# A nanobody against a Flavobacteriales WbqC family protein

The binder covers a stretch of helices and adjoining loops on a WbqC family protein from a Flavobacteriales bacterium, where nonpolar side chains lie among charged ones. All structures and outcomes here are computed, not measured.

Target sequence: MNSIVATLPYGGSITLWAYMVQATHVILEKHDHYQKQTQRNRLYIHGANGKLLLSIPVKHLGKEGHQHYKDVQIDNSFSWQGQHWKSLEAAYRSSPYFEFYEDEIEFIFQKRFTNLYAFNNTFFKIIQGLLGVSFELSFTQSYDKEVGHHDIRPQQEVKSNPTVAEVSYTQVFADKHGFIPNLSVLDLLFNKGPESLYLLRNCSLSK

Starting nanobody: QVQLQESGGGLVQAGGSLRLSCAASGNISKFNLMGWYRQAPGKEREFVAAILNSGKGPYADSVKGRFTISRDNAKNTVYLQMNSLKPEDTAVYYCASEGFLYWGQGTQVTVSS

Predicted structure:
């Protein structure tokens, strides 16, 4: 059995999904503290002008204390769901597979969420379903710095030198900007569709 | 574990039709994505069609407009309706779930001139 521990992301990078689909058991961290400028509220896509960051706005603590990631509230005073969906549509409508996945992905950008972890968990399950992958999924019961499983969480931190999955495919705007590696798994899904899982399972994860 | 069994293959003349079925031993509603792949002798296995629980799914360019994939989750069955068959459609057709992790033994489709 191959088990990994990972931080629950906004969408998730190709590299993270490669780790997860090559594992048999994925354990999502639920008791970590929220860290700004991480995959927890950020994902990257390949827009017409190159690499584009989509960032979920979150409510700030009144004090500089740490808050648990599972308790973070989304700042819905911003129209972020509409803006993120518009960005995804603009980036990927001309891709081979966008039209087949758009209704299910658009769904999460139309449903109101107040809790960041709940939004990300729902999005994770949608992406899992679109990839068609089965793995055992569970959540940590407490935060432990050292775990008995393959720990991906350090690679998801701000100051990391992450492994990058070696996945090659044609991107919509690659003729303008070249290939941009390790974007959101949505970039792979919209460009490769049903072949995405195969590519993730068979790619090299070196570091 | 889920087992997949394809049926409905056979010999057909060009321009004809066949309907392939894929019966599963378990509940296929757990697999949001189901699909059909094919492999001709001496060639790599290639994607044909896939279908989500929503009923939507992409097709390979070579089969668009001629093939229709469908699923009946209550009967644990996936279908591939193949119309206007061409000799280049000759292959073993495999039903698959979860990409390539689970699939059947295949059913032979032979299209004669």
């Amino acid at each position: 059995m191959n088990s990994i521990v990972a931080t629950l992301p906004y969408g998730g990078s190709i590299t993270l999904w490669a780790y997860m689909v090559q594992a048999t058991h994925v354990i999502l961290e639920k008791h970590d503290h929220y860290q700004k400028q991480t995959q927890r509220n950020r994902l990257y896509i390949h827009g017409a002008n190159g690499k584009l960051l989509l960032s979920i706005p979150v409510k700030h603590l009144g004090k500089e204390g740490h808050q648990h990631y599972k308790d973070v509230q989304i700042d819905n005073s911003f129209s972020w769901q509409g803006q993120h969906w518009k960005s995804l549509e603009a980036a990927y409508r001309s891709s081979p597979y966008f039209e087949f996945y758009e209704d299910e992905i658009e769904f999460i950008f139309q449903k109101r969420f107040t809790n960041l972890y709940a939004f990300n968990n729902t999005f994770f399950k949608i992406i899992q379903g679109l990839l068609g992958v089965s793995f055992e999924l569970s959540f940590t019961q407490s935060y432990d710095k050292e775990v008995g499983h393959h720990d991906i969480r350090p690679q998801q931190e701000v100051k990391s030198n992450p492994t990058v999955a070696e996945v090659s495919y044609t991107q919509v705007f690659a003729d303008k900007h070249g290939f941009i590696p390790n974007l959101s798994v949505l970039d792979l899904l919209f460009n490769k569709g049903p072949e995405s899982l195969y590519l993730l399972r068979n790619c090299s994860l070196s570091k | 574990q889920v087992q997949l069994q394809e049926s409905g293959g056979g010999l057909v003349q060009a321009g004809g039709s066949l309907r392939l079925s894929c019966a599963a031993s378990g509940n296929i509603s757990k697999f949001n994505l189901m699909g059909w792949y094919r492999q001709a002798p001496g060639k790599e296995r290639e994607f044909v069609a896939a279908i989500l629980n929503s009923g939507k799914g992409p097709y390979a360019d070579s089969v668009k407009g001629r093939f229709t994939i469908s699923r009946d989750n209550a009967k644990n069955t996936v279908y591939l309706q193949m119309n206007s068959l061409k000799p280049e459609d000759t292959a073993v057709y495999y039903c698959a779930s979860e990409g390539f992790l689970y699939w059947g033994q295949g059913t032979q489709v032979t299209v004669s001139s």

Numbering is sequential along each chain, without an antibody scheme. At the start, the binder's CDR2 lies against target Y97, F100, D103, L130 and P194. CDR1 meets target G129 and G132, while CDR3 reaches from target G132–S134 to Y198 and R201. Each variant is compared with the parent, the best design up to that point.

## L52R

L52R probably leaves the binder holding the target less tightly. The parent's CDR2 leucine rests against target L130, whereas the arginine variant cannot be placed reliably. A long, charged side chain may suit this nonpolar contact poorly.

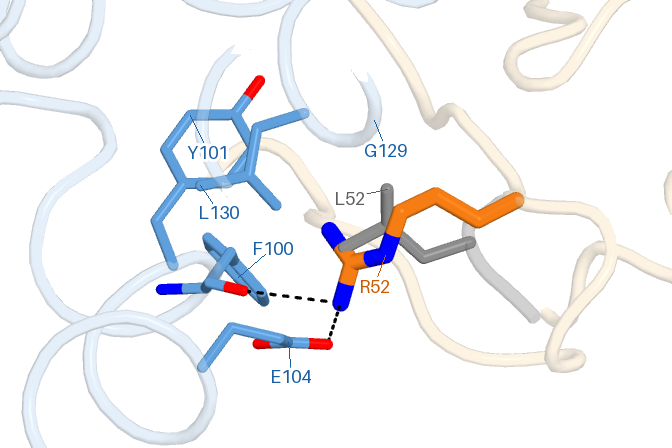
L52R near target F100, E104 and L130, with the old side chain gray, the new one orange and target residues blue. Here and below, any dashes link polar atoms that lie close in one sampled model; only those that persist from model to model count as bonds in the text.

## L33F/G57K/P58L

L33F/G57K/P58L is predicted to make binding worse. In the parent, CDR1 L33 meets target G132, CDR2 G57 grazes target F100, and P58 lies against target Y97, F100 and P194. The variant has no dependable pose. Added bulk may crowd the interface, but no single substitution can be blamed.

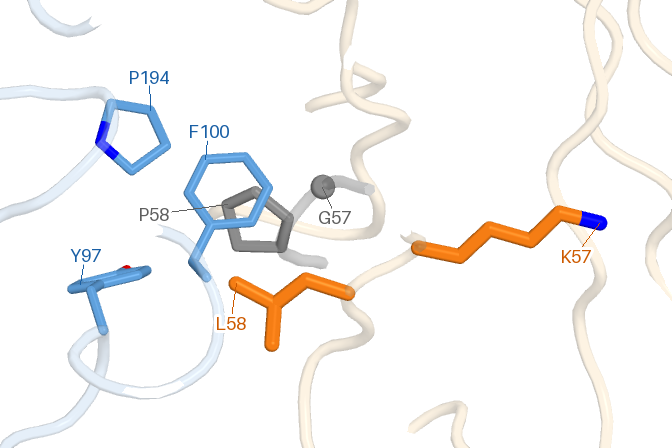
G57K and P58L with target Y97, F100 and P194.

## G99D/F100Y/L101I

The model says G99D/F100Y/L101I weakens the interface. In the parent's CDR3, G99 brushes target G132 and L197, F100 rests on target Y198, and L101 meets target R201. The variant's placement is uncertain, so contacts cannot explain the loss.

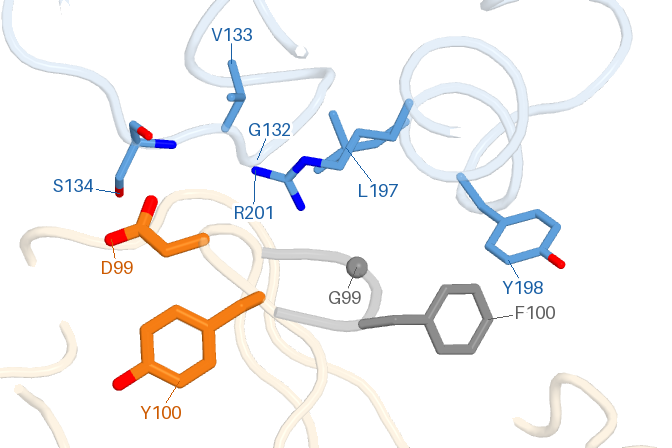
G99D and F100Y laid onto the parent's pose, near target G132, L197, Y198 and R201.

## S54D

With S54D, binding is expected to fall below the parent's. The CDR2 serine only skims target E104. Aspartate could repel that glutamate, although there is no reliable pose to confirm it.

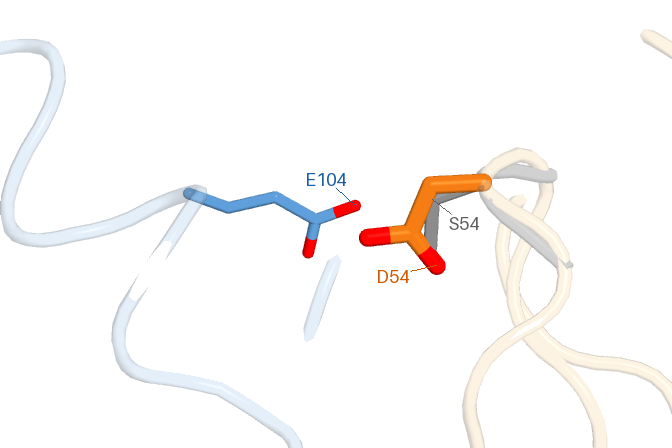
S54D laid onto the parent's pose, beside target E104.

## A50Y

A50Y probably loosens binding. The small CDR2 alanine sits against target P194, and with tyrosine the model finds no convincing arrangement. There may be too little room for an aromatic ring.

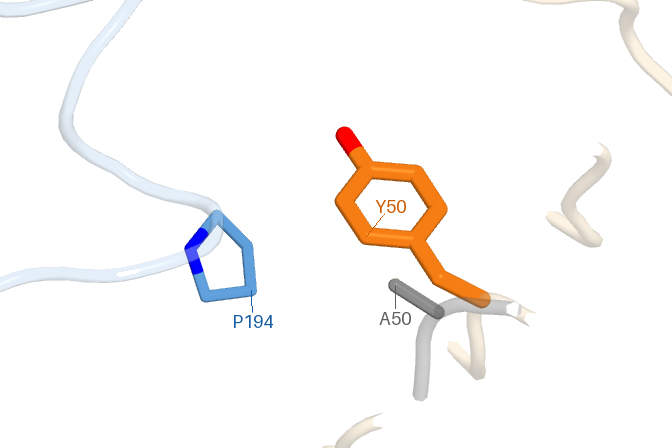
A50Y beside target P194.

## P58I

P58I is predicted to make binding better and becomes the parent. Isoleucine keeps proline's contacts with target Y97 and F100 but leaves P194. Binder F100 moves from target Y198 to P194, binder K56 gains target F100, and binder L101 gains target L197. Replacing the rigid proline may let CDR2 settle differently.

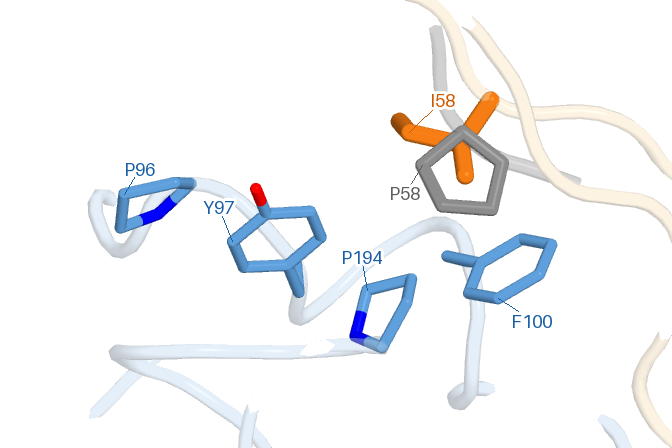
P58I with target P96, Y97, F100 and P194.

## N32I/L52F/L101Q

In the model, N32I/L52F/L101Q greatly weakens the interface, and the pose becomes uncertain. The parent's N32 hydrogen-bonds to the backbone of target G129, L52 lies against target F100, and L101 meets target L197, Y198 and R201. Isoleucine cannot make that side-chain bond, phenylalanine adds bulk and glutamine adds polarity. Any of these could contribute.

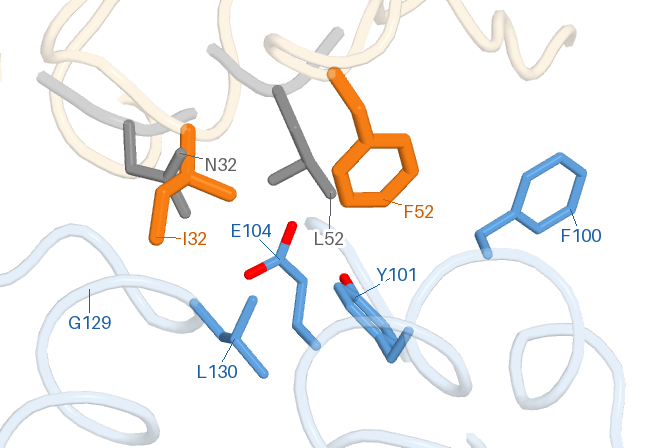
N32I and L52F near target F100, E104, G129 and L130.

## I58R

Binding is expected to rise with I58R, which is carried forward. Arginine still lies against target Y97 and F100 and adds a hydrogen bond to the backbone of target P96. Its long stem and polar tip plausibly suit this spot. Binder N32 gains a hydrogen bond to target E104, and binder A50 shifts from target P194 to F100. Binder E98 loses its packing and backbone bond with target S134.

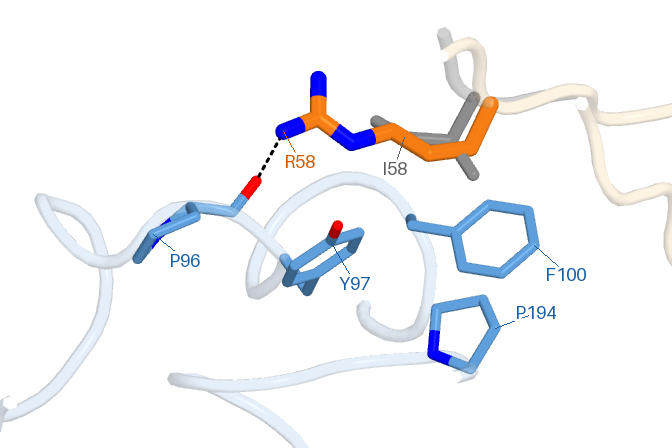
I58R with target P96, Y97, F100 and P194.

## K30S

K30S probably makes binding much weaker. The CDR1 lysine has no steady target contact, and serine merely brushes target S134. Elsewhere, binder S54 replaces N32 in bonding to target E104, binder F47 leaves target P194, and binder A50 leaves target F100. The effect seems indirect, and local contacts do not explain its size.

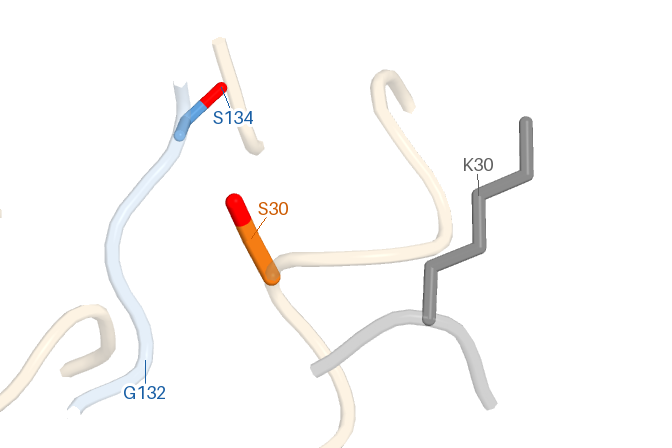
K30S near target G132 and S134, with the parent laid onto the new pose.

## I28L/R58A/F100R

I28L/R58A/F100R is predicted to make binding far better and becomes the parent. Binder F100 has by now no steady target contact, whereas R100 forms a salt bridge with target E195 and lies against Y198. A58 gives up the bond to target P96 but keeps Y97 and F100. CDR1 position 28 has no steady contact before or after.

Binder A50 returns from target F100 to P194, and binder E98 regains target V133 and the S134 backbone, while binder N32 loses target E104. The new charge pair is a plausible source of the gain, but no variant isolates it.

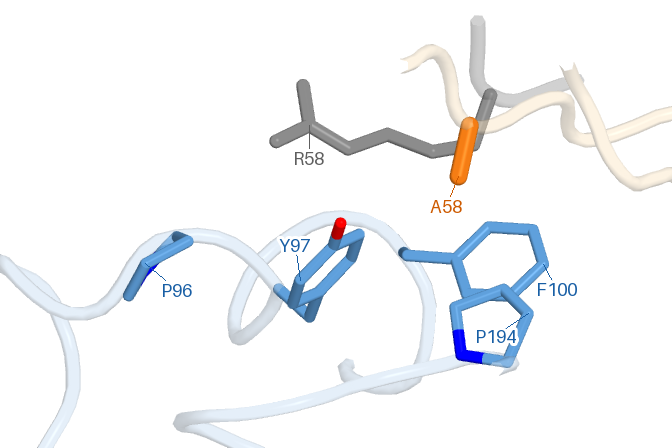
R58A with target P96, Y97, F100 and P194.

## S54Y/E98Q/G99D

The model has S54Y/E98Q/G99D weakening the interface sharply. The parent's CDR3 E98 lies against target V133 and S134, hydrogen-bonds to S134, and holds target R201 by a salt bridge and a backbone hydrogen bond. Neutral Q98 meets only target G132.

Binder D99, replacing a glycine with only glancing contacts, picks up hydrogen bonds to target S134 and R201 but no salt bridge. Binder Y54 skims target E104 as serine does, and binder L33 loses target P194. The missing charge pair may matter, though the substitutions are not separated.

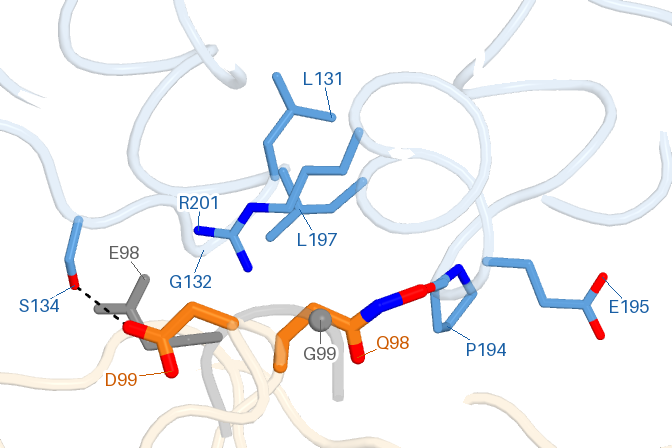
E98Q and G99D near target G132, S134 and R201.

## E98A

With E98A, binding is expected to drop far below the parent's. The links to target V133, S134 and R201 disappear, and the binder adopts a different pose with A98 against target D103. This single substitution suggests that the glutamate anchors CDR3.

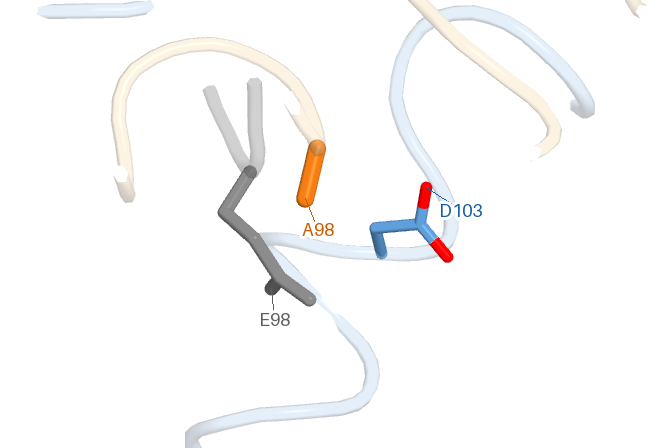
E98A beside target D103, with the parent laid onto the new pose.

## L52G

L52G probably leaves the binder much more loosely bound. The parent's leucine spans target F100 and L130, and the glycine variant has no trustworthy pose. Removing the side chain likely empties a nonpolar contact and may make CDR2 more flexible.

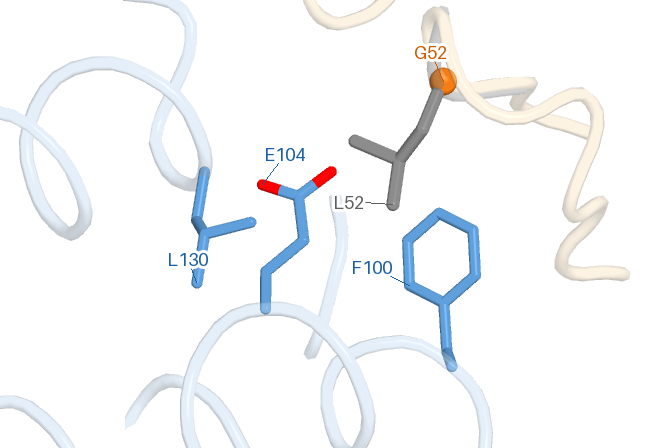
L52G laid onto the parent's pose, near target F100, E104 and L130.

## L52N

L52N is predicted to make binding far worse, again with uncertain placement. Asparagine is close to leucine in size, but its polar amide is presumably a poor partner for target F100 and L130.

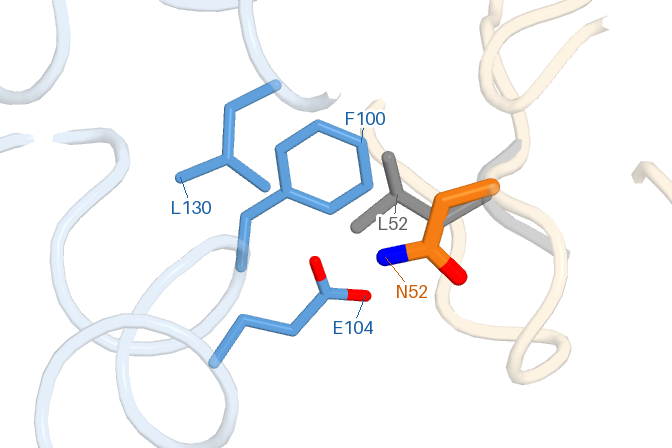
L52N laid onto the parent's pose, near target F100, E104 and L130.

## L52Y

According to the model, L52Y substantially weakens the interface. Tyrosine keeps leucine's contacts with target F100 and L130, and adds hydrogen bonds to target Y101 and the L130 backbone. However, binder N32 loses its packing with target G129, and binder L33 leaves target F100. Binder K56 shifts its hydrogen bond from the backbone of target E99 to that of F100 and gains a salt bridge with target E104. The larger ring may displace its neighbors at a cost the new bonds do not repay.

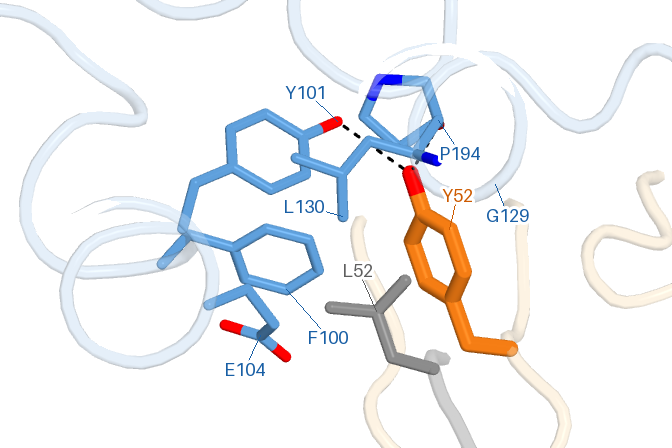
L52Y with target F100, Y101, E104, G129 and L130.

## K56N

Binding is expected to decrease steeply with K56N. The CDR2 lysine lies along target F100, bonds to the backbone of target E99 and forms a salt bridge with target D103. Asparagine still touches target F100 and bonds to its backbone, and binder N32 gains a bond to target E104. These neutral bonds apparently cannot replace the charge pair.

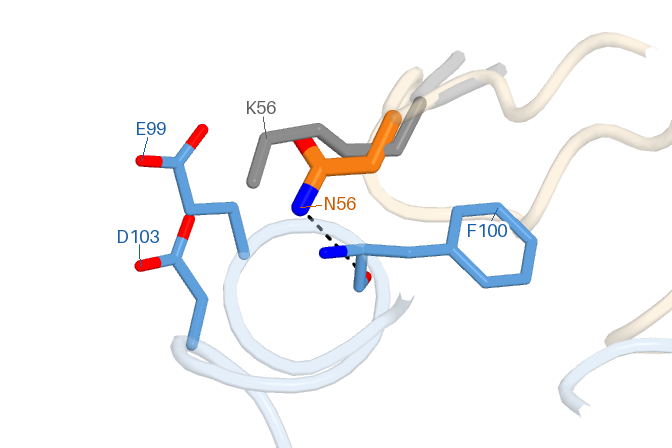
K56N with target E99, F100 and D103.

## The resulting design

The best design differs from the start by I28L/P58A/F100R. It is predicted to bind far better, with a confidently modelled interface.

Final nanobody: QVQLQESGGGLVQAGGSLRLSCAASGNLSKFNLMGWYRQAPGKEREFVAAILNSGKGAYADSVKGRFTISRDNAKNTVYLQMNSLKPEDTAVYYCASEGRLYWGQGTQVTVSS

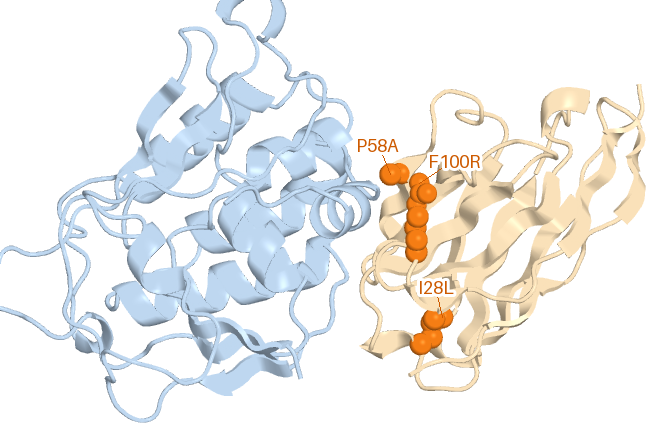
The final complex, with the target pale blue, the binder pale orange and side chains that differ from the start as orange spheres.

## What the target wants from a binder

The predictions favor a closely fitted nonpolar patch flanked by charge pairs. Binder position 52 does best with leucine against target F100 and L130, and position 50 with a small side chain against target P194. At binder position 58, beside target Y97 and F100, isoleucine improves on proline, arginine improves further, and alanine serves in the best design.

Among charged residues, the predictions favor binder E98 facing target S134 and R201, and binder K56 facing target D103. Binder R100 opposite target E195 and Y198 also looks useful, though it is tested only in combination.

The model disfavors neutralizing binder E98 or K56, replacing L52 with glycine, polar or aromatic residues, putting tyrosine at 50, and placing aspartate at 54 near target E104. It also prefers keeping binder K30, despite its lack of a steady target contact.